# Designing a minibinder for Fibrella NADPH-dependent FMN reductase

The target is an NADPH-dependent FMN reductase from Fibrella.

Target sequence: MISILLLGGRQASGPGLAAENSYIAQLTRRFRADGLQPTVHTFYPIDLKEAGNWLKLQPLALYDLVVLQPDFGSLSSGILRQQLSILLGHVHMVRHRTVLITPLPQRTRKRLRTKRRAICLGVARRWVIPCLDTSAVLQAGDEFFQVGTDENLSAVAHELLASELHDAYYNLLMADGQPSADDLPSEAPAWRRYFYSYMTTRR

Starting binder: MRELIEKARRAVEALRRGEYRDFEEFFAVVEEVLDVMEELERALLATDASYEDILAFGDILEELTDVFLRHYHRLEREEAAR

All structures and binding effects described here are computed, not measured.

## Trial 1: Leu34Glu

What does an acid do in place of this leucine on binder helix 2?

Result: Predicted affinity falls, and the starting design remains the current lead. Leu34 lies against the target's Arg192 and Phe195, whereas the variant cannot be placed reliably. Burying a charge beside Phe195 probably costs more than the nearby arginine could repay.

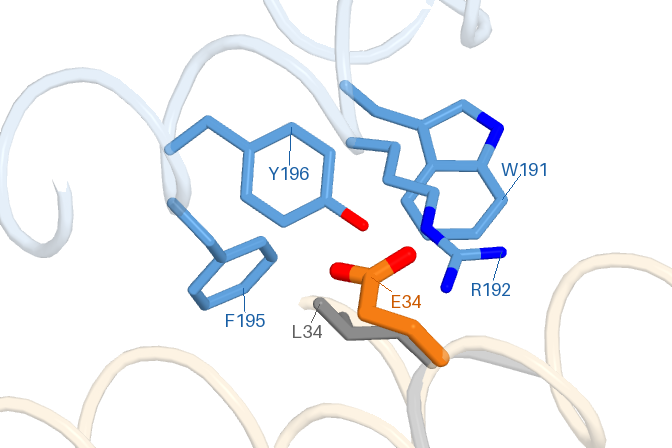
Leu34Glu near target Trp191, Arg192, Phe195 and Tyr196, with the old side chain gray, the new one orange and target residues blue. These views use one predicted model apiece and draw its polar contacts as dashes; a bond that most other predictions lack is treated as absent in the text.

## Trial 2: Met37Leu

Can a branched side chain replace this helix 2 methionine?

Result: Predicted affinity is essentially unchanged, so Met37 stays. Both residues rest against the target's Trp191, suggesting that either nonpolar shape serves.

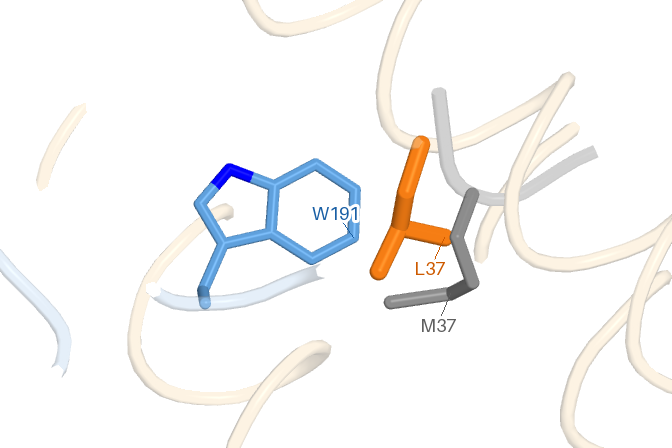
Met37Leu beside target Trp191.

## Trial 3: Phe27Trp/Asp35Gln/Leu45Tyr

How does helix 2 take two bulkier residues and one less charge?

Result: The variant is inferior by the score and is dropped. In the current lead, Phe27 touches the target's Met199 and Arg202, Asp35 pairs with its Arg192, and Leu45 meets its Met93. The variant's placement is uncertain. Crowding or the removed salt bridge could be responsible.

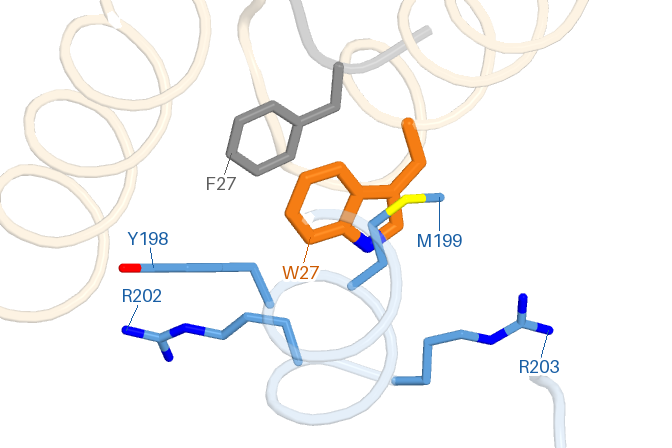
Phe27Trp with target Tyr198, Met199, Arg202 and Arg203.

## Trial 4: Phe23Met

Does it matter whether this helix 2 residue is aromatic?

Result: The score holds about level, and Phe23 is retained. Methionine leans on the target's Arg202 as the ring did, although binder Leu44 and Ile54 lose touch with target Met93. The ring appears dispensable.

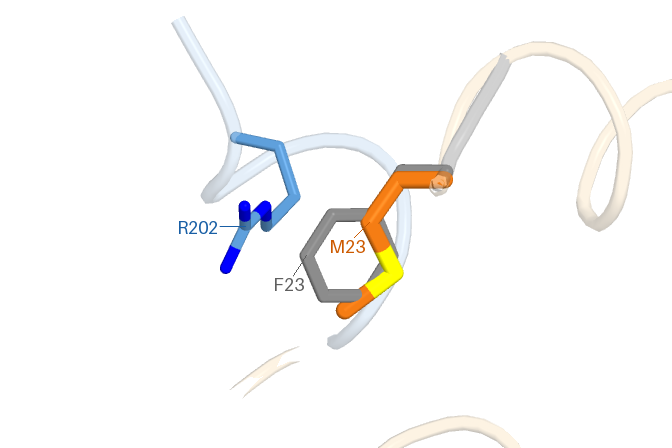
Phe23Met beside target Arg202.

## Trial 5: Glu41Leu/Leu55Ser/Phe68Met

What follows from changing side-chain character on both helices 2 and 3?

Result: Predicted affinity falls, so none of these mutations is kept. Glu41 hydrogen-bonds to the target's His92 and Trp191, which leucine's side chain cannot do. Leu55 covers target Ile86, and Phe68 nestles against target Phe195, Tyr198 and Met199. No dependable binding arrangement emerges for the variant, and the three effects cannot be separated.

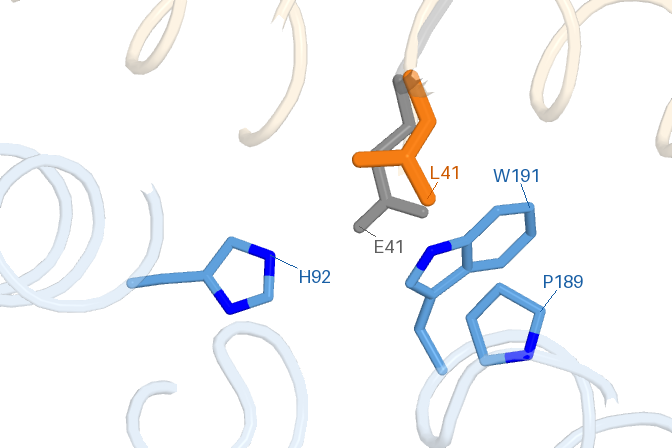
Glu41Leu with target His92, Pro189 and Trp191.

## Trial 6: Glu31Lys/Leu61Val/Tyr72Phe

What happens when a charge reverses on helix 2 and two helix 3 residues are trimmed?

Result: This combination is inferior by the score and is set aside. Its position on the target is unresolved, but the old contacts suggest possible costs. Lysine could repel the target's Arg192, with which Glu31 pairs. Valine offers less surface than Leu61 to target Trp191 and Phe195, and phenylalanine lacks the hydroxyl linking Tyr72 to target Thr201.

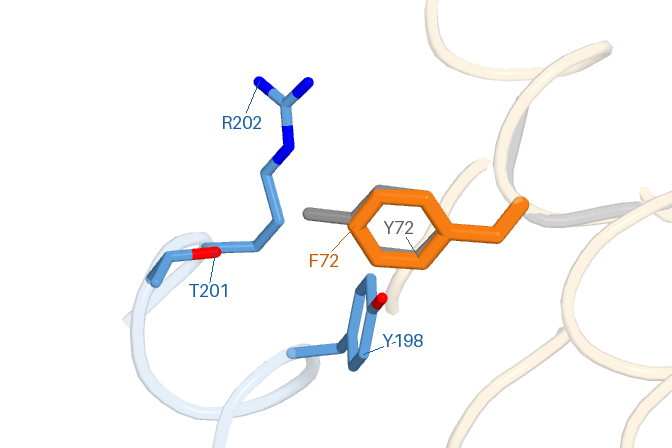
Tyr72Phe with target Tyr198, Thr201 and Arg202.

## Trial 7: Phe27Arg/Leu34Phe/Glu41His

How does helix 2 fare with one ring removed and two introduced?

Result: Predicted affinity rises, and this variant becomes the current lead. Arg27 gives up the old contact with target Arg202 but hydrogen-bonds to the backbone of target Met199. Phe34 extends leucine's reach from the target's Arg192 and Phe195 to its Trp191 and Tyr196. His41 keeps the hydrogen bond to target Trp191 and trades the one to His92 for the backbone of Met93.

Elsewhere, binder Asp59 gains a salt bridge to target Arg126. Broader aromatic packing and backbone bonding may both help, but the credit belongs to the set.

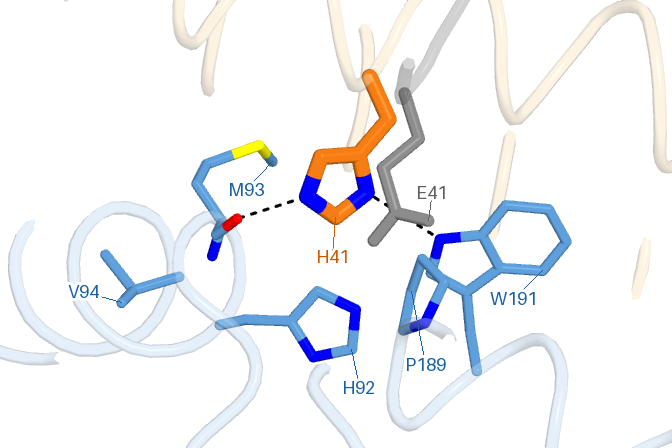
Glu41His with target His92, Met93, Val94, Pro189 and Trp191.

## Trial 8: Tyr51Asp

What does a small acid do in place of this tyrosine on helix 3?

Result: The variant is far superior by the score and takes over as the current lead. Tyr51 offered only packing against the target's Ile86. Asp51 preserves that contact while adding a salt bridge to target Lys56 and a hydrogen bond to target His90. The carboxylate probably satisfies polar partners that the ring left unused.

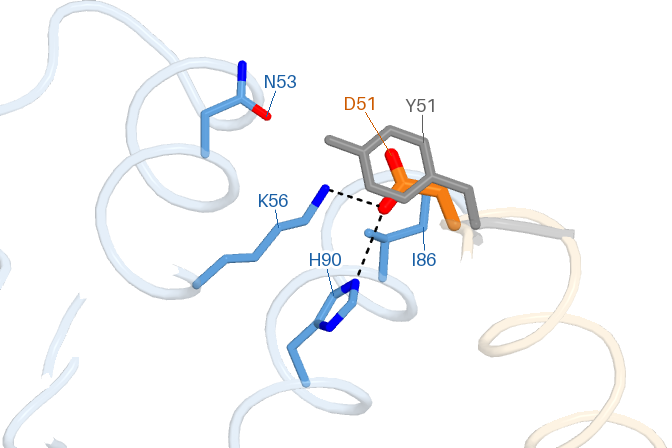
Tyr51Asp with target Asn53, Lys56, Ile86 and His90.

## Trial 9: Asp59Gln

How much does the charge at this helix 3 position count?

Result: Predicted affinity hardly moves, so Asp59 remains. Its salt bridge with the target's Arg126 dwindles to a glancing contact with glutamine. The bridge seems to add little, perhaps because binder Glu62 also pairs with that arginine.

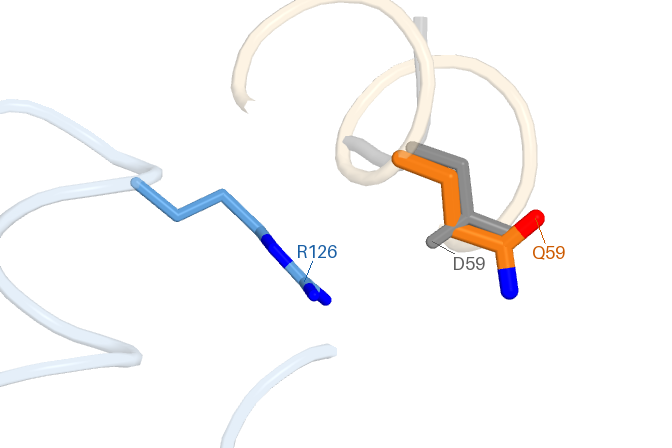
Asp59Gln beside target Arg126.

## Trial 10: Met37Glu

What if this helix 2 position carries a negative charge?

Result: Predicted affinity falls sharply, and the mutation is discarded. Glu37 still lies against the target's Trp191 but finds no salt bridge. Binder Glu38 loses its packing with target Trp191 and Arg192, and binder His41 loses its hydrogen bond to Trp191. Since leucine was tolerated, this spot probably needs a nonpolar residue.

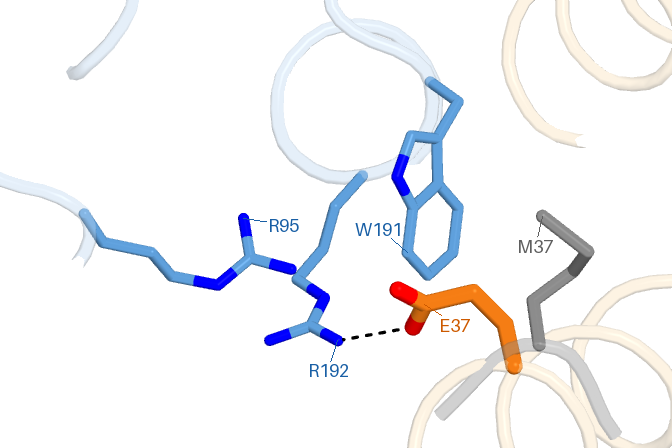
Met37Glu with target Arg95, Trp191 and Arg192.

## Trial 11: Phe34Leu/Glu62Leu/Glu79Arg

What comes of restoring leucine on helix 2 while replacing two acids on helix 3?

Result: The variant is far inferior by the score, leaving the current lead in place. Leu34 still reaches the target's Trp191, Arg192 and Phe195, but Leu62 exchanges a salt bridge with target Arg126 for simple contact. Arg79 puts a positive charge near target Arg202 and Arg203, where Glu79 had paired with Arg202. Repulsion is a plausible contributor, though it is not tested alone.

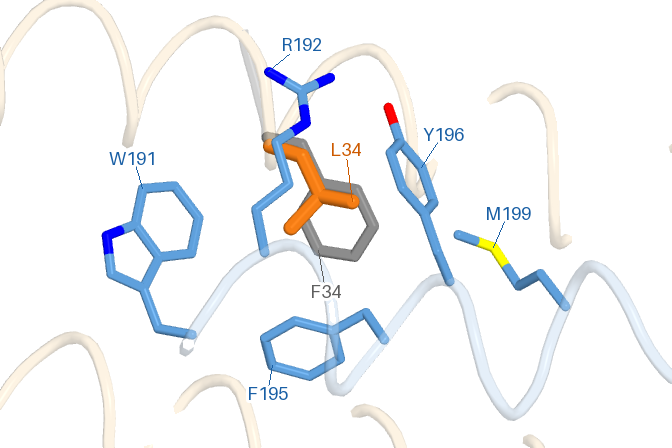
Phe34Leu with target Trp191, Arg192, Phe195, Tyr196 and Met199.

## Trial 12: Phe34Met

Can a flexible side chain stand in for this helix 2 ring?

Result: Predicted affinity falls, so Phe34 stays. Methionine likewise touches the target's Trp191, Arg192 and Phe195, while binder Arg27 loses its backbone hydrogen bond to target Met199. The local contacts alone do not explain the decline, but a flat, rigid ring may fit this aromatic patch more closely.

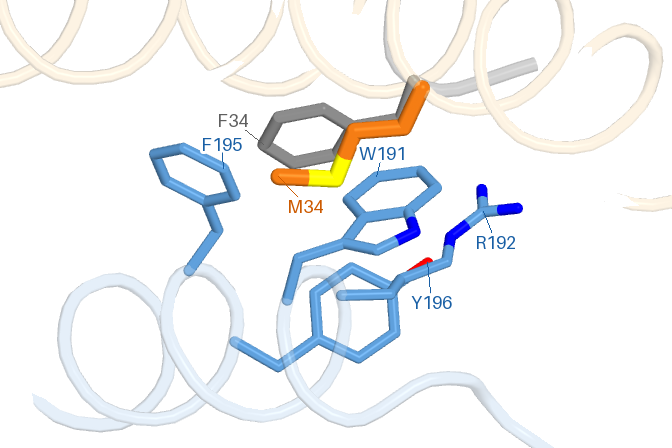
Phe34Met with target Trp191, Arg192, Phe195 and Tyr196.

## Trial 13: Met37Lys/Gly58Asp/Phe68Trp

How do two new charges and a larger ring play out across helices 2 and 3?

Result: By the score the variant is inferior, and it is not adopted. Gly58 only grazed the target, whereas Asp58 forms salt bridges with its Arg81 and Arg126. However, the binder settles in a different position. Lys37 leaves target Trp191 for the backbone of Tyr198, and Trp68 leaves target Tyr198 and Met199 for Trp191 and Arg192. Binder Arg27 also loses target Met199. The new bridges apparently do not offset the rearrangement.

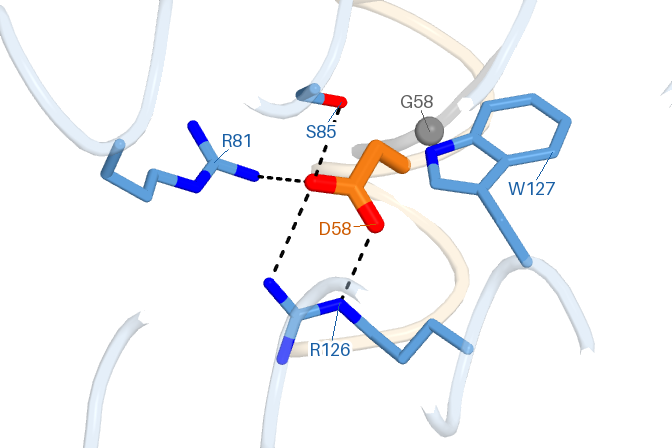
Gly58Asp with target Arg81, Ser85, Arg126 and Trp127.

## Trial 14: Glu76Asp

Does the length of this helix 3 acid matter?

Result: The two designs are about even by the score, and Glu76 is kept. Either acid forms a salt bridge with the target's Arg202, whose flexible side chain can presumably accommodate both.

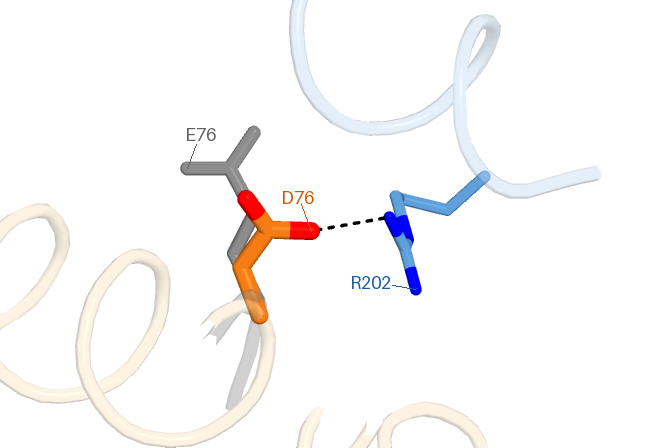
Glu76Asp beside target Arg202.

## Trial 15: Glu38Gln

What happens when this helix 2 acid becomes an amide?

Result: Predicted affinity rises, making this variant the current lead. Gln38 replaces the salt bridge to the target's Arg192 with a hydrogen bond, stays against its Trp191 and adds contact with its Pro189. Binder Arg27 also gains a salt bridge to target Asp182. A neutral amide may be easier to bury beside these nonpolar rings while still engaging the arginine.

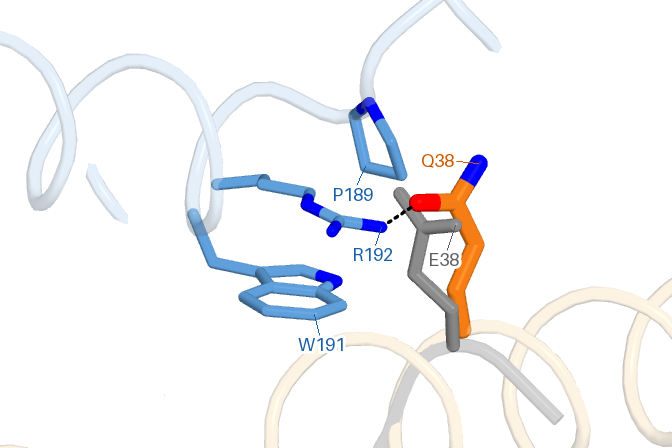
Glu38Gln with target Pro189, Trp191 and Arg192.

## Trial 16: Phe68Leu

Can a smaller nonpolar residue do the job of this helix 3 ring?

Result: Predicted affinity falls steeply, and Phe68 stays. Phenylalanine spans the target's Phe195, Tyr198 and Met199, whereas leucine reaches only Phe195. Salt bridges from binder Arg27 to target Asp182 and from binder Glu79 to target Arg202 also disappear. The ring probably steadies this end of the interface.

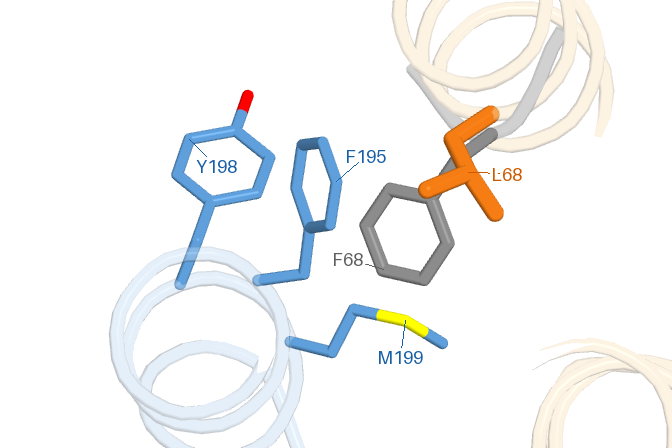
Phe68Leu with target Phe195, Tyr198 and Met199.

## The final design

The best design overall carries Phe27Arg/Leu34Phe/Glu38Gln/Glu41His/Tyr51Asp. It is far superior to the start by the score, and its interface is predicted with confidence.

Final sequence: MRELIEKARRAVEALRRGEYRDFEEFRAVVEEVFDVMQELHRALLATDASDEDILAFGDILEELTDVFLRHYHRLEREEAAR

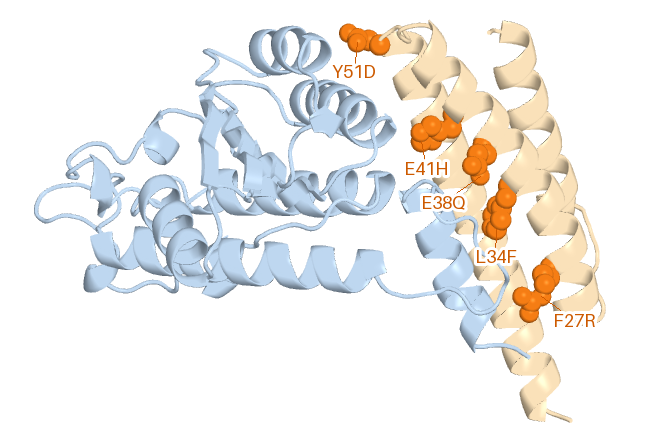
The whole final complex, with the target pale blue, the binder pale orange and the side chains that differ from the start as orange spheres.

## What this target wants from a binder

The predictions favor nonpolar cover for the target's helical patch of Trp191, Phe195, Tyr198 and Met199. That means phenylalanine at binder positions 34 and 68, and methionine or leucine at 37.

Around this core, they favor well-matched polar groups. Binder Asp51, facing target Lys56 and His90, gives the largest predicted gain from a single mutation, and neutral Gln38 is preferred to glutamate beside target Trp191 and Arg192. Binder Arg27 and His41 make useful-looking contacts but are supported only in combination. Acids at binder positions 31, 35, 62 and 79 complement target Arg192, Arg126 and Arg202, though none is tested singly. Binder positions 23, 59 and 76 tolerate the substitutions tried.

The predictions argue against acids at binder positions 34 and 37, against giving up the rings at 34 and 68, and, less certainly, against positive charges facing the target's arginines.